Interviewer: A tryptophan on a loop stands out at this site, near a cluster of phenylalanines. The target is a NUDIX domain-containing protein: MKTQKFPHPTVGALIFNPEGKMLLVRTHKFHNKYVVPGGHIEVGEKMTDALIREAKEETGLDIYDLEFIFFQEFIQNKSFWKNMHFIFFDFACKTDSSDVILNNEAQSYVWVTLDEALELPIDSYTGNAIRELMKKREK

The starting binder is a nanobody: QVQLVESGGGLVRTGGSLRLSCAASGSTYGIFVFKWYRQAPGLQREWIATIFSDGSVDYASSVEGRFTGSRENEETVYLYLNNLEPEDTAVYYCEVIGGPRGPSYWGQGTQVTVSS

Predicted starting complex, target first:
Amino acid sequence: MKTQKFPHPTVGALIFNPEGKMLLVRTHKFHNKYVVPGGHIEVGEKMTDALIREAKEETGLDIYDLEFIFFQEFIQNKSFWKNMHFIFFDFACKTDSSDVILNNEAQSYVWVTLDEALELPIDSYTGNAIRELMKKREK
Amino acid sequence: QVQLVESGGGLVRTGGSLRLSCAASGSTYGIFVFKWYRQAPGLQREWIATIFSDGSVDYASSVEGRFTGSRENEETVYLYLNNLEPEDTAVYYCEVIGGPRGPSYWGQGTQVTVSS
Repeated sequence: MKTQKFPHPTVGALIFNPEGKMLLVRTHKFHNKYVVPGGHIEVGEKMTDALIREAKEETGLDIYDLEFIFFQEFIQNKSFWKNMHFIFFDFACKTDSSDVILNNEAQSYVWVTLDEALELPIDSYTGNAIRELMKKREK
Repeated sequence: QVQLVESGGGLVRTGGSLRLSCAASGSTYGIFVFKWYRQAPGLQREWIATIFSDGSVDYASSVEGRFTGSRENEETVYLYLNNLEPEDTAVYYCEVIGGPRGPSYWGQGTQVTVSS
């Protein structure tokens, strides 16, 4: 049996449709909260390629115009979860379609404005990414 | 790669109880959550419970109050099936998620059969 020995890099996608709304997906793995699509960066894979792959796998969407937002760290060191350490690299991006085809990881989805997203039951890391993007775009 | 083994299935009478277990091994990402599903013949796989790292459990409404999930440690969870009915007959599957954005892994399932 192996425990996690190294921090693991992941990507997250804040995907905007032609109406300028952002995609959130709802998942049982986060107490039925809304999150952004994302996943692990594989060995030998650029993180931007990982983002495109994960978005396609999880939502069926083709994304473009990837803009790095920031990174976050998930560190959990409880008696059952020692050595759990992930790095989230989050990007804003665009898609040309609002037609989402979910895989088995999420149960439903919505397209929302950033302000609407903050009123939903979102997980804290998703909320952090939304607030960071809003700060970057305030003029 | 994560390996999952479900166990504890079997034949039981209506009103009976079973304890299912799911044991995971071999993870490079840690185990974020365990999820229980079931699939009856001819039906789609149905989510029934998610067991979180802090020991909390979310249940599908179809089993809430009769099924209880618990986490023994970072690698092992149980699902207690109480007051079983023939409609609970299914193959029960465990899924683990290897980190908050990590991949999912599935076991082979364990058969539960509830007789009248």

Designer: Residues are numbered sequentially along each chain, not by an antibody scheme. All structures and binding effects here are computed, and would take experiments to confirm. Each design is compared with the reference, the best binder so far.

Interviewer: Take Ser56→Glu in CDR2 with Gly98→Leu in CDR3. The serine grazes target His31, and the glycine target His40 and Phe86. Is the pair enhancing, neutral or detrimental?

Designer: Detrimental, by prediction. Glu56 forms a salt bridge with target Lys82, but Leu98 adds little, and the binder shifts, losing some CDR1 packing. The bridge apparently cannot make up for that.

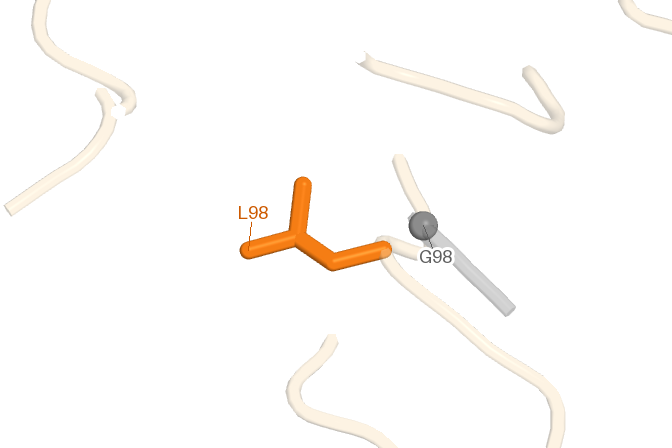
Gly98→Leu, with the old side chain gray and the new one orange; target residues, blue in close-ups, are too distant to appear here. In every panel, a dashed line is a polar contact in that particular model; the text follows the consensus of the predictions, so the two can differ.

Interviewer: In CDR1, Tyr29 lies against target His8, His40 and Phe86, and Phe32 against target Phe30, Phe74 and Met84. Does Tyr29→Phe with Phe32→Tyr enhance binding?

Designer: No, it reduces predicted binding. No reliable bound structure emerges, so I cannot tell whether removing one hydroxyl or adding the other is responsible.

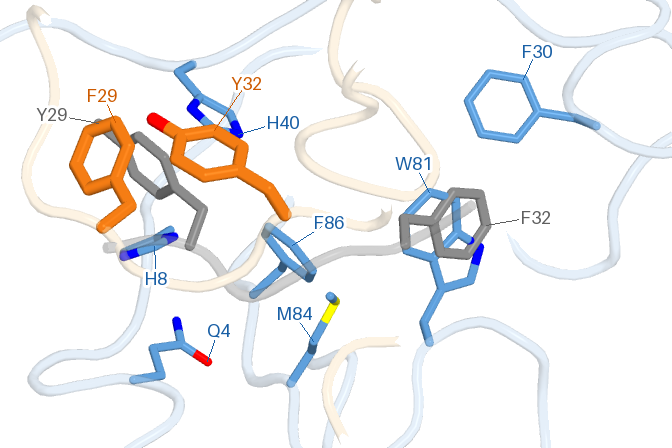
Tyr29→Phe and Phe32→Tyr, with target His8, Phe30, His40, Met84 and Phe86.

Interviewer: Binder Gly30 just brushes target Trp81. Is Gly30→Leu favourable or unfavourable?

Designer: Unfavourable, as modelled. Leu30 settles against target His40 and the binder shifts. Despite some new contacts, binder Tyr29 loses target His40 and Phe86, suggesting that the two large neighbours compete for room.

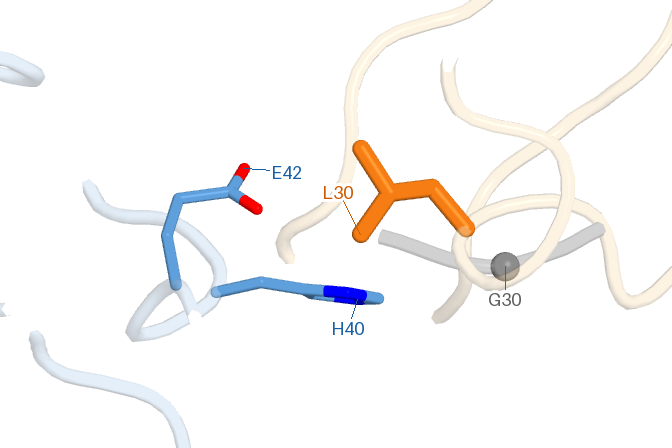
Gly30→Leu near target His40 and Glu42, with the old binder overlaid on the new pose.

Interviewer: Binder Ser27 has no steady contact. Binder Arg101 lies along target Thr10, Val11, Gly39 and Phe88, hydrogen-bonding to the Val11 backbone and pairing with target Asp90. How would you classify Ser27→Asp with Arg101→Tyr?

Designer: Strongly detrimental in the prediction, with no dependable placement of the binder. Tyrosine cannot form arginine's salt bridge, a plausible cause, though the two mutations are not separated here.

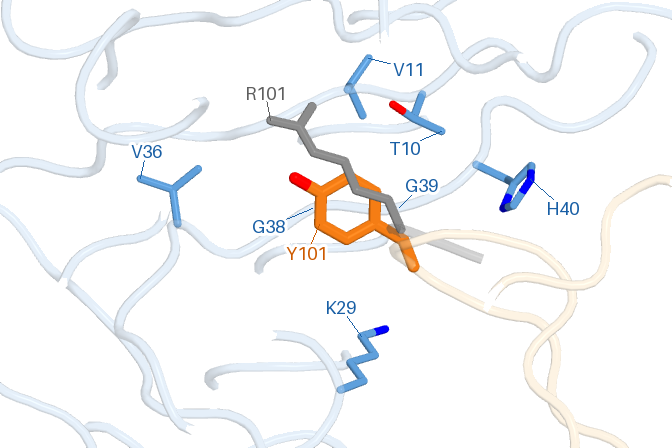
Arg101→Tyr, with target Thr10, Val11, Gly38 and Gly39.

Interviewer: Does Ser56→Phe with Gly102→Ser improve binding? The old residues make only glancing contact, Ser56 with target His31 and Gly102 with target Lys29 and His40.

Designer: No, binding is expected to weaken. The bound arrangement is uncertain, and such faint original contacts do not explain the loss.

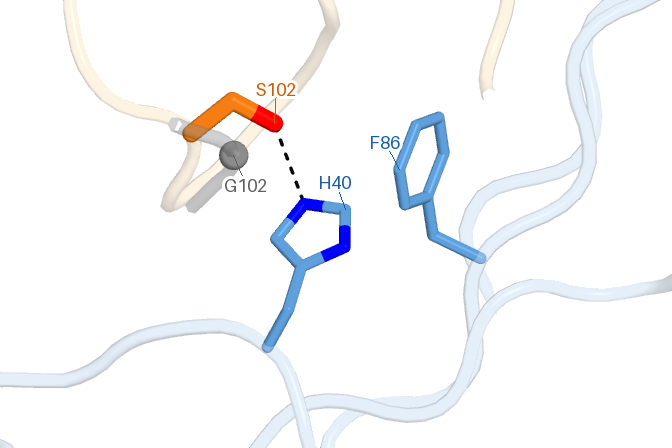
Gly102→Ser, with target His40 and Phe86.

Interviewer: Is Ser56→Glu alone, at the edge of target His31, favourable or unfavourable?

Designer: Unfavourable, by prediction. The glutamate still only skims His31, and the earlier salt bridge is absent. The contacts offer no clear reason, but the earlier paired loss need not have come from Gly98→Leu.

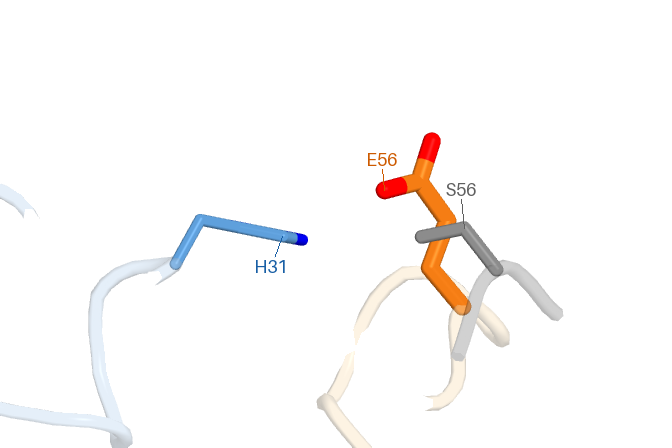
Ser56→Glu beside target His31.

Interviewer: Binder Phe52 in CDR2 rests on target Lys29, Phe30 and His31, and binder Pro103 in CDR3 on target His40. Classify Phe52→Asp with Pro103→Gly.

Designer: Highly detrimental to computed affinity, and the complex is poorly defined. One mutation replaces a broad ring with a small charged group, and the other probably loosens CDR3. Either could be costly.

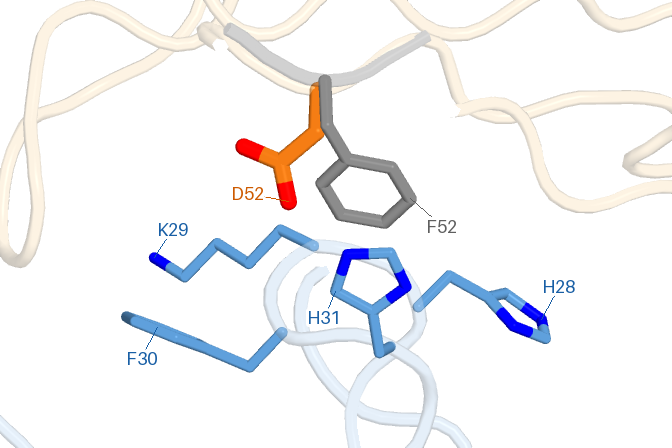
Phe52→Asp overlaid on the earlier pose, with target His28, Lys29, Phe30 and His31.

Interviewer: Does Phe32→Leu strengthen binding? It replaces the ring lying among target Phe30, Phe74 and Met84.

Designer: No, modelled binding falls. The binder adopts a different orientation, with Leu32 against target His8, Met84 and Phe86. Since the design with tyrosine here also loses, this patch may prefer a plain aromatic ring.

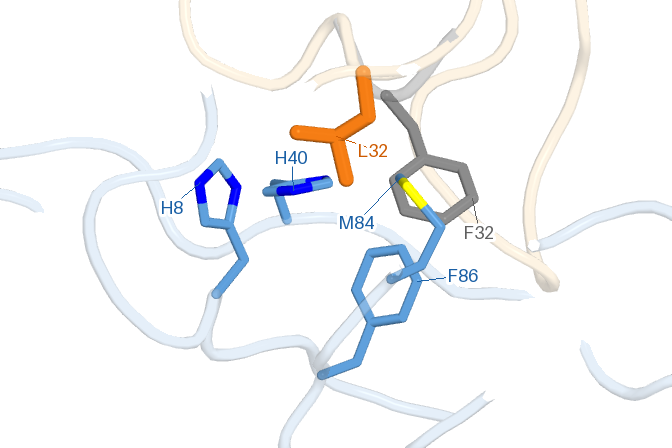
Phe32→Leu with target His8, His40, Met84 and Phe86, the old binder overlaid on the new pose.

Interviewer: Binder Pro100 nestles against target Phe74, Phe86 and Phe88, its backbone hydrogen-bonded to target Lys29. Is Pro100→Phe favourable when joined by Phe52→Thr, which removes the ring from target Lys29, Phe30 and His31?

Designer: Very unfavourable, as predicted, with no trustworthy binding geometry. Threonine offers less packing surface, while phenylalanine adds bulk and frees the backbone that proline constrains. Their shares are unknown.

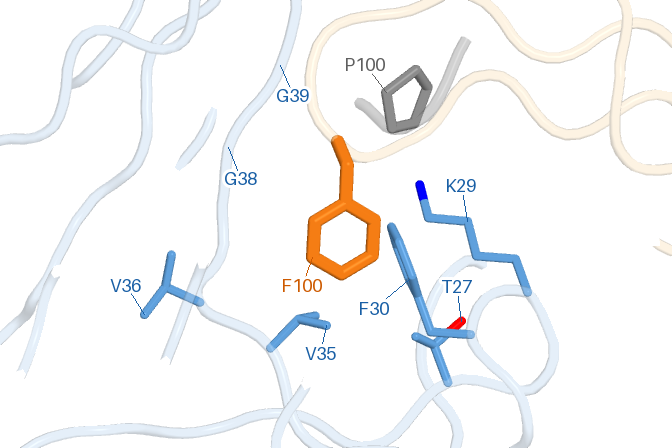
Pro100→Phe overlaid on the earlier pose, with target Lys29, Phe30, Val36 and Gly39.

Interviewer: Binder Tyr29 still lies against target His8, His40 and Phe86, while binder Lys35 hardly reaches target His28. Is Tyr29→Asp with Lys35→Met enhancing, neutral or detrimental?

Designer: Enhancing, by prediction, and both mutations enter the reference. Asp29 contacts target Gln4 and hydrogen-bonds to target His8, while Met35 leans on target His28. Binder Glu75 gains a salt bridge to target Lys82, though binder Pro100 loses its backbone hydrogen bond. A histidine can partner a carboxylate or a nonpolar chain, so either mutation might supply the gain.

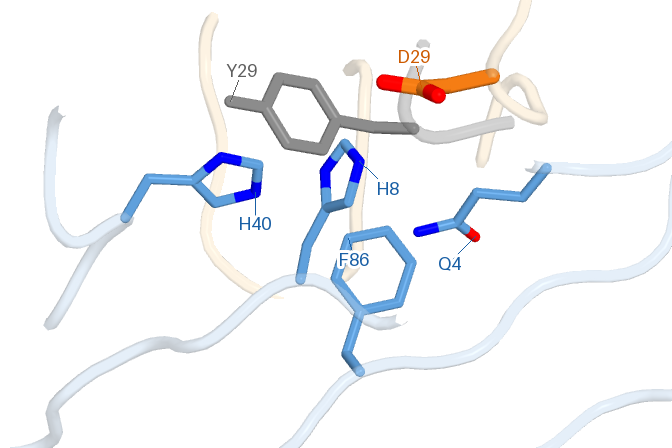
Tyr29→Asp, with target Gln4, His8, His40 and Phe86.

Interviewer: In this reference, Phe52 rests on target His31, and Gly99 grazes target Phe86. Does Phe52→Trp with Gly99→Leu enhance binding?

Designer: No, it greatly reduces expected binding, and the binder finds no convincing position. Both residues grow, so crowding is possible at either place.

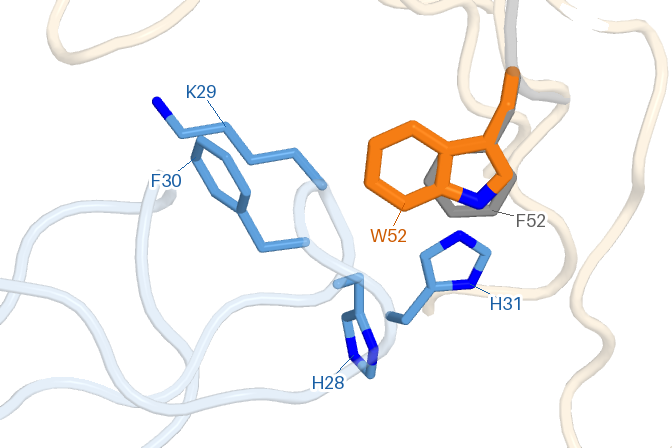
Phe52→Trp overlaid on the earlier pose, with target His28, Lys29, Phe30 and His31.

Interviewer: Binder Pro100 now sits among target Phe30, Phe74, Phe86 and Phe88. State whether Pro100→Phe alone is favourable or unfavourable.

Designer: Strongly unfavourable in the prediction, leaving no reliable complex. An aromatic pocket does not necessarily welcome another aromatic. Proline's compact ring probably fits between the phenylalanines while also holding CDR3 in shape.

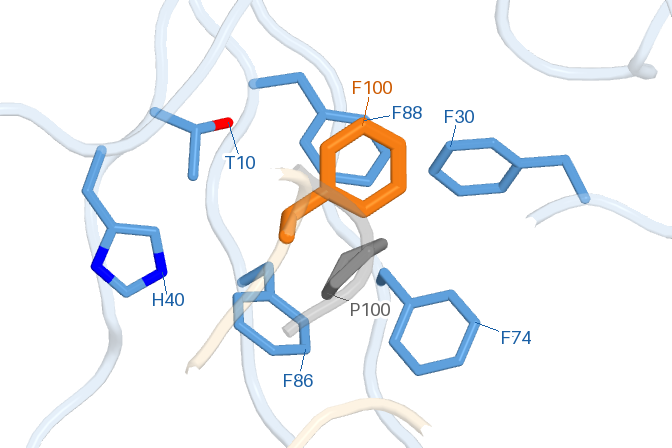
Pro100→Phe, with target Phe30, Phe74, Phe86 and Phe88.

Interviewer: Binder Gly98 skims target Phe86, and binder Arg101 bonds to target Thr10, the Val11 backbone and Asp90. How do you classify Gly98→Tyr with Arg101→Ser?

Designer: Severely detrimental to modelled binding, with the new contacts uncertain. Serine lacks arginine's reach and charge, which could explain it, although the tyrosine may contribute.

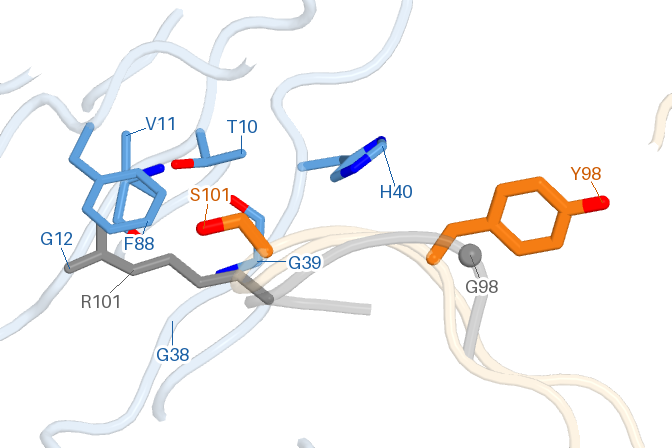
Arg101→Ser and Gly98→Tyr overlaid on the earlier pose, with target Thr10, Val11, His40 and Phe88.

Interviewer: Binder Val33 lightly contacts target Lys29. Does Val33→Asp improve binding?

Designer: No, predicted binding drops sharply, and no clear docking emerges. So light a contact does not explain that. Perhaps burying a carboxylate costs more than the nearby lysine can repay.

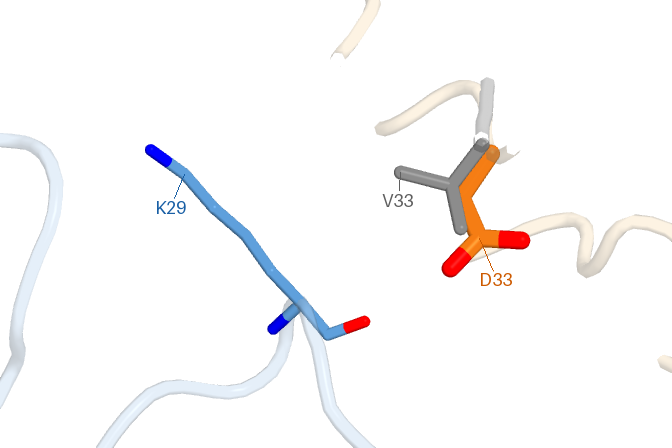
Val33→Asp beside target Lys29.

Interviewer: Binder Asp58 touches and hydrogen-bonds to target His31, and binder Pro103 rests on target His40. Is Asp58→Gly with Pro103→Thr favourable or unfavourable?

Designer: Very unfavourable, as computed, and the binder's placement is unresolved. Glycine cannot keep that side-chain hydrogen bond, and threonine may relax CDR3, so both histidine contacts could suffer.

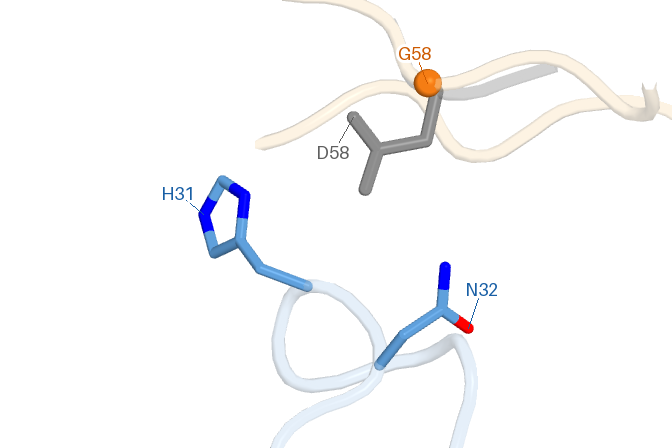
Asp58→Gly, with target His31 and Asn32.

Interviewer: Binder Gly30 now brushes target Lys82 and Met84. Binder Ser53 lies on target Trp81 and hydrogen-bonds to target Gln76 and, through its backbone, to target Ser79 and Trp81. Classify Gly30→Leu with Ser53→Asn.

Designer: Enhancing, by prediction, so both are carried forward. Leu30 meets target Gln4 and Phe86. Asn53 keeps the Gln76 bond, contacts target Phe80 and bonds to the target backbone at Trp81 and Lys82. Binder Asp29 leaves target His8 for Lys2 and Thr3. Leucine may fit now that its neighbour is no longer tyrosine, but the gain could equally come from the asparagine.

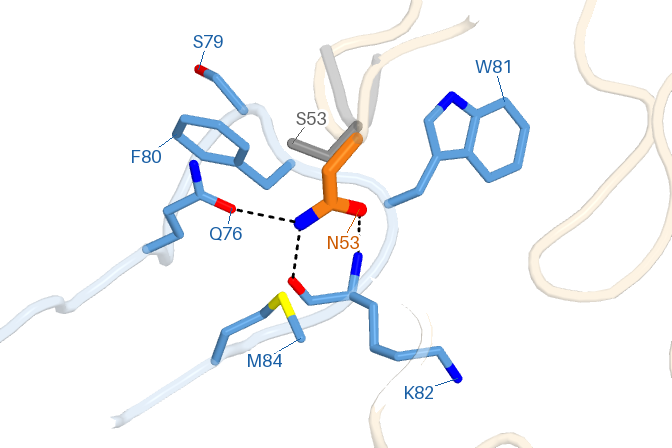
Ser53→Asn, with target Gln76, Ser79, Phe80, Trp81 and Lys82.

Interviewer: Binder Arg101 still reaches target Phe88, Asp90 and the Val11 backbone. Does Arg101→Thr alone enhance binding?

Designer: No, computed binding is far weaker. Threonine touches target Thr10 and Gly39 but makes neither the salt bridge nor the hydrogen bond, and packing elsewhere loosens. Together with the tyrosine and serine designs, this suggests a need for both length and positive charge.

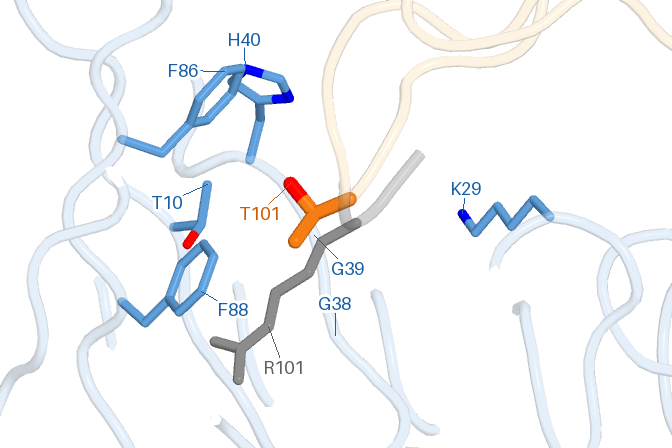
Arg101→Thr, with target Thr10, Gly38, Gly39 and Phe88.

Interviewer: The backbone of binder Gly98 now hydrogen-bonds to target His40. Is Gly98→Leu favourable or unfavourable?

Designer: Favourable, as modelled, and it joins the reference. Leu98 keeps that bond, and the backbone of binder Thr28 gains one to target Lys82. Binder Val33 loses its packing with target Lys29, and binder Gly102 its bond to target His40. The leucine side chain adds no clear contact, so the benefit may be indirect, perhaps a steadier loop. Its earlier loss comes alongside Ser56→Glu and on a different reference.

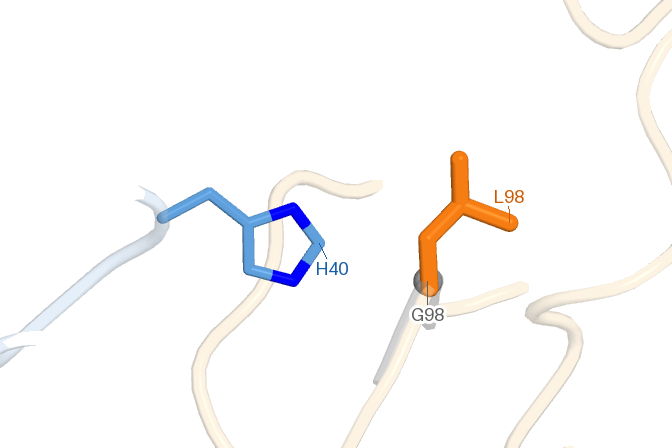
Gly98→Leu beside target His40.

Interviewer: Which design is best overall?

Designer: The one carrying Tyr29→Asp, Gly30→Leu, Lys35→Met, Ser53→Asn and Gly98→Leu. It is predicted to bind far better than the start, with a confidently modelled interface: QVQLVESGGGLVRTGGSLRLSCAASGSTDLIFVFMWYRQAPGLQREWIATIFNDGSVDYASSVEGRFTGSRENEETVYLYLNNLEPEDTAVYYCEVILGPRGPSYWGQGTQVTVSS

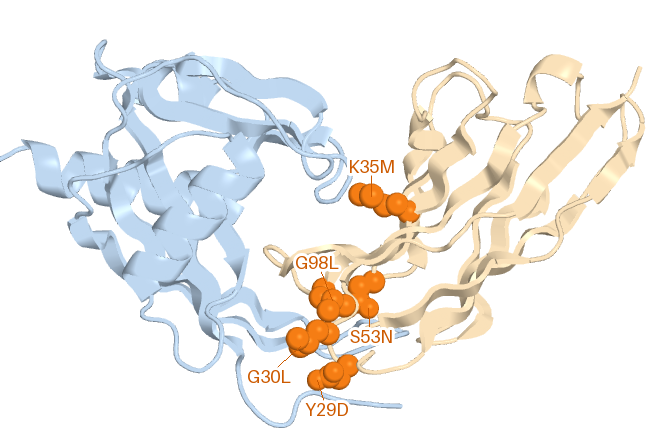
The whole final complex, target pale blue and binder pale orange, with side chains that differ from the start as orange spheres.

Interviewer: What does this target want from a binder?

Designer: The predictions favour a CDR3 with compact Pro100 among the target's phenylalanines and long, positive Arg101 reaching target Asp90 and the Val11 backbone. They also favour binder Phe32 against target Phe30, Phe74 and Met84. Binder Phe52 and Asp58 at target His31, and binder Pro103 at target His40, look worth keeping, though that evidence comes only from paired mutations.

Around that core, the predictions favour binder Asp29 with Met35, Leu30 with a hydrogen-bonding Asn53, and then Leu98. Both leucines also appear in losing designs, so their surroundings seem to matter. The changes to avoid are an acid at binder position 33 or 56, a bulky ring at 100, and a short, neutral side chain at 101.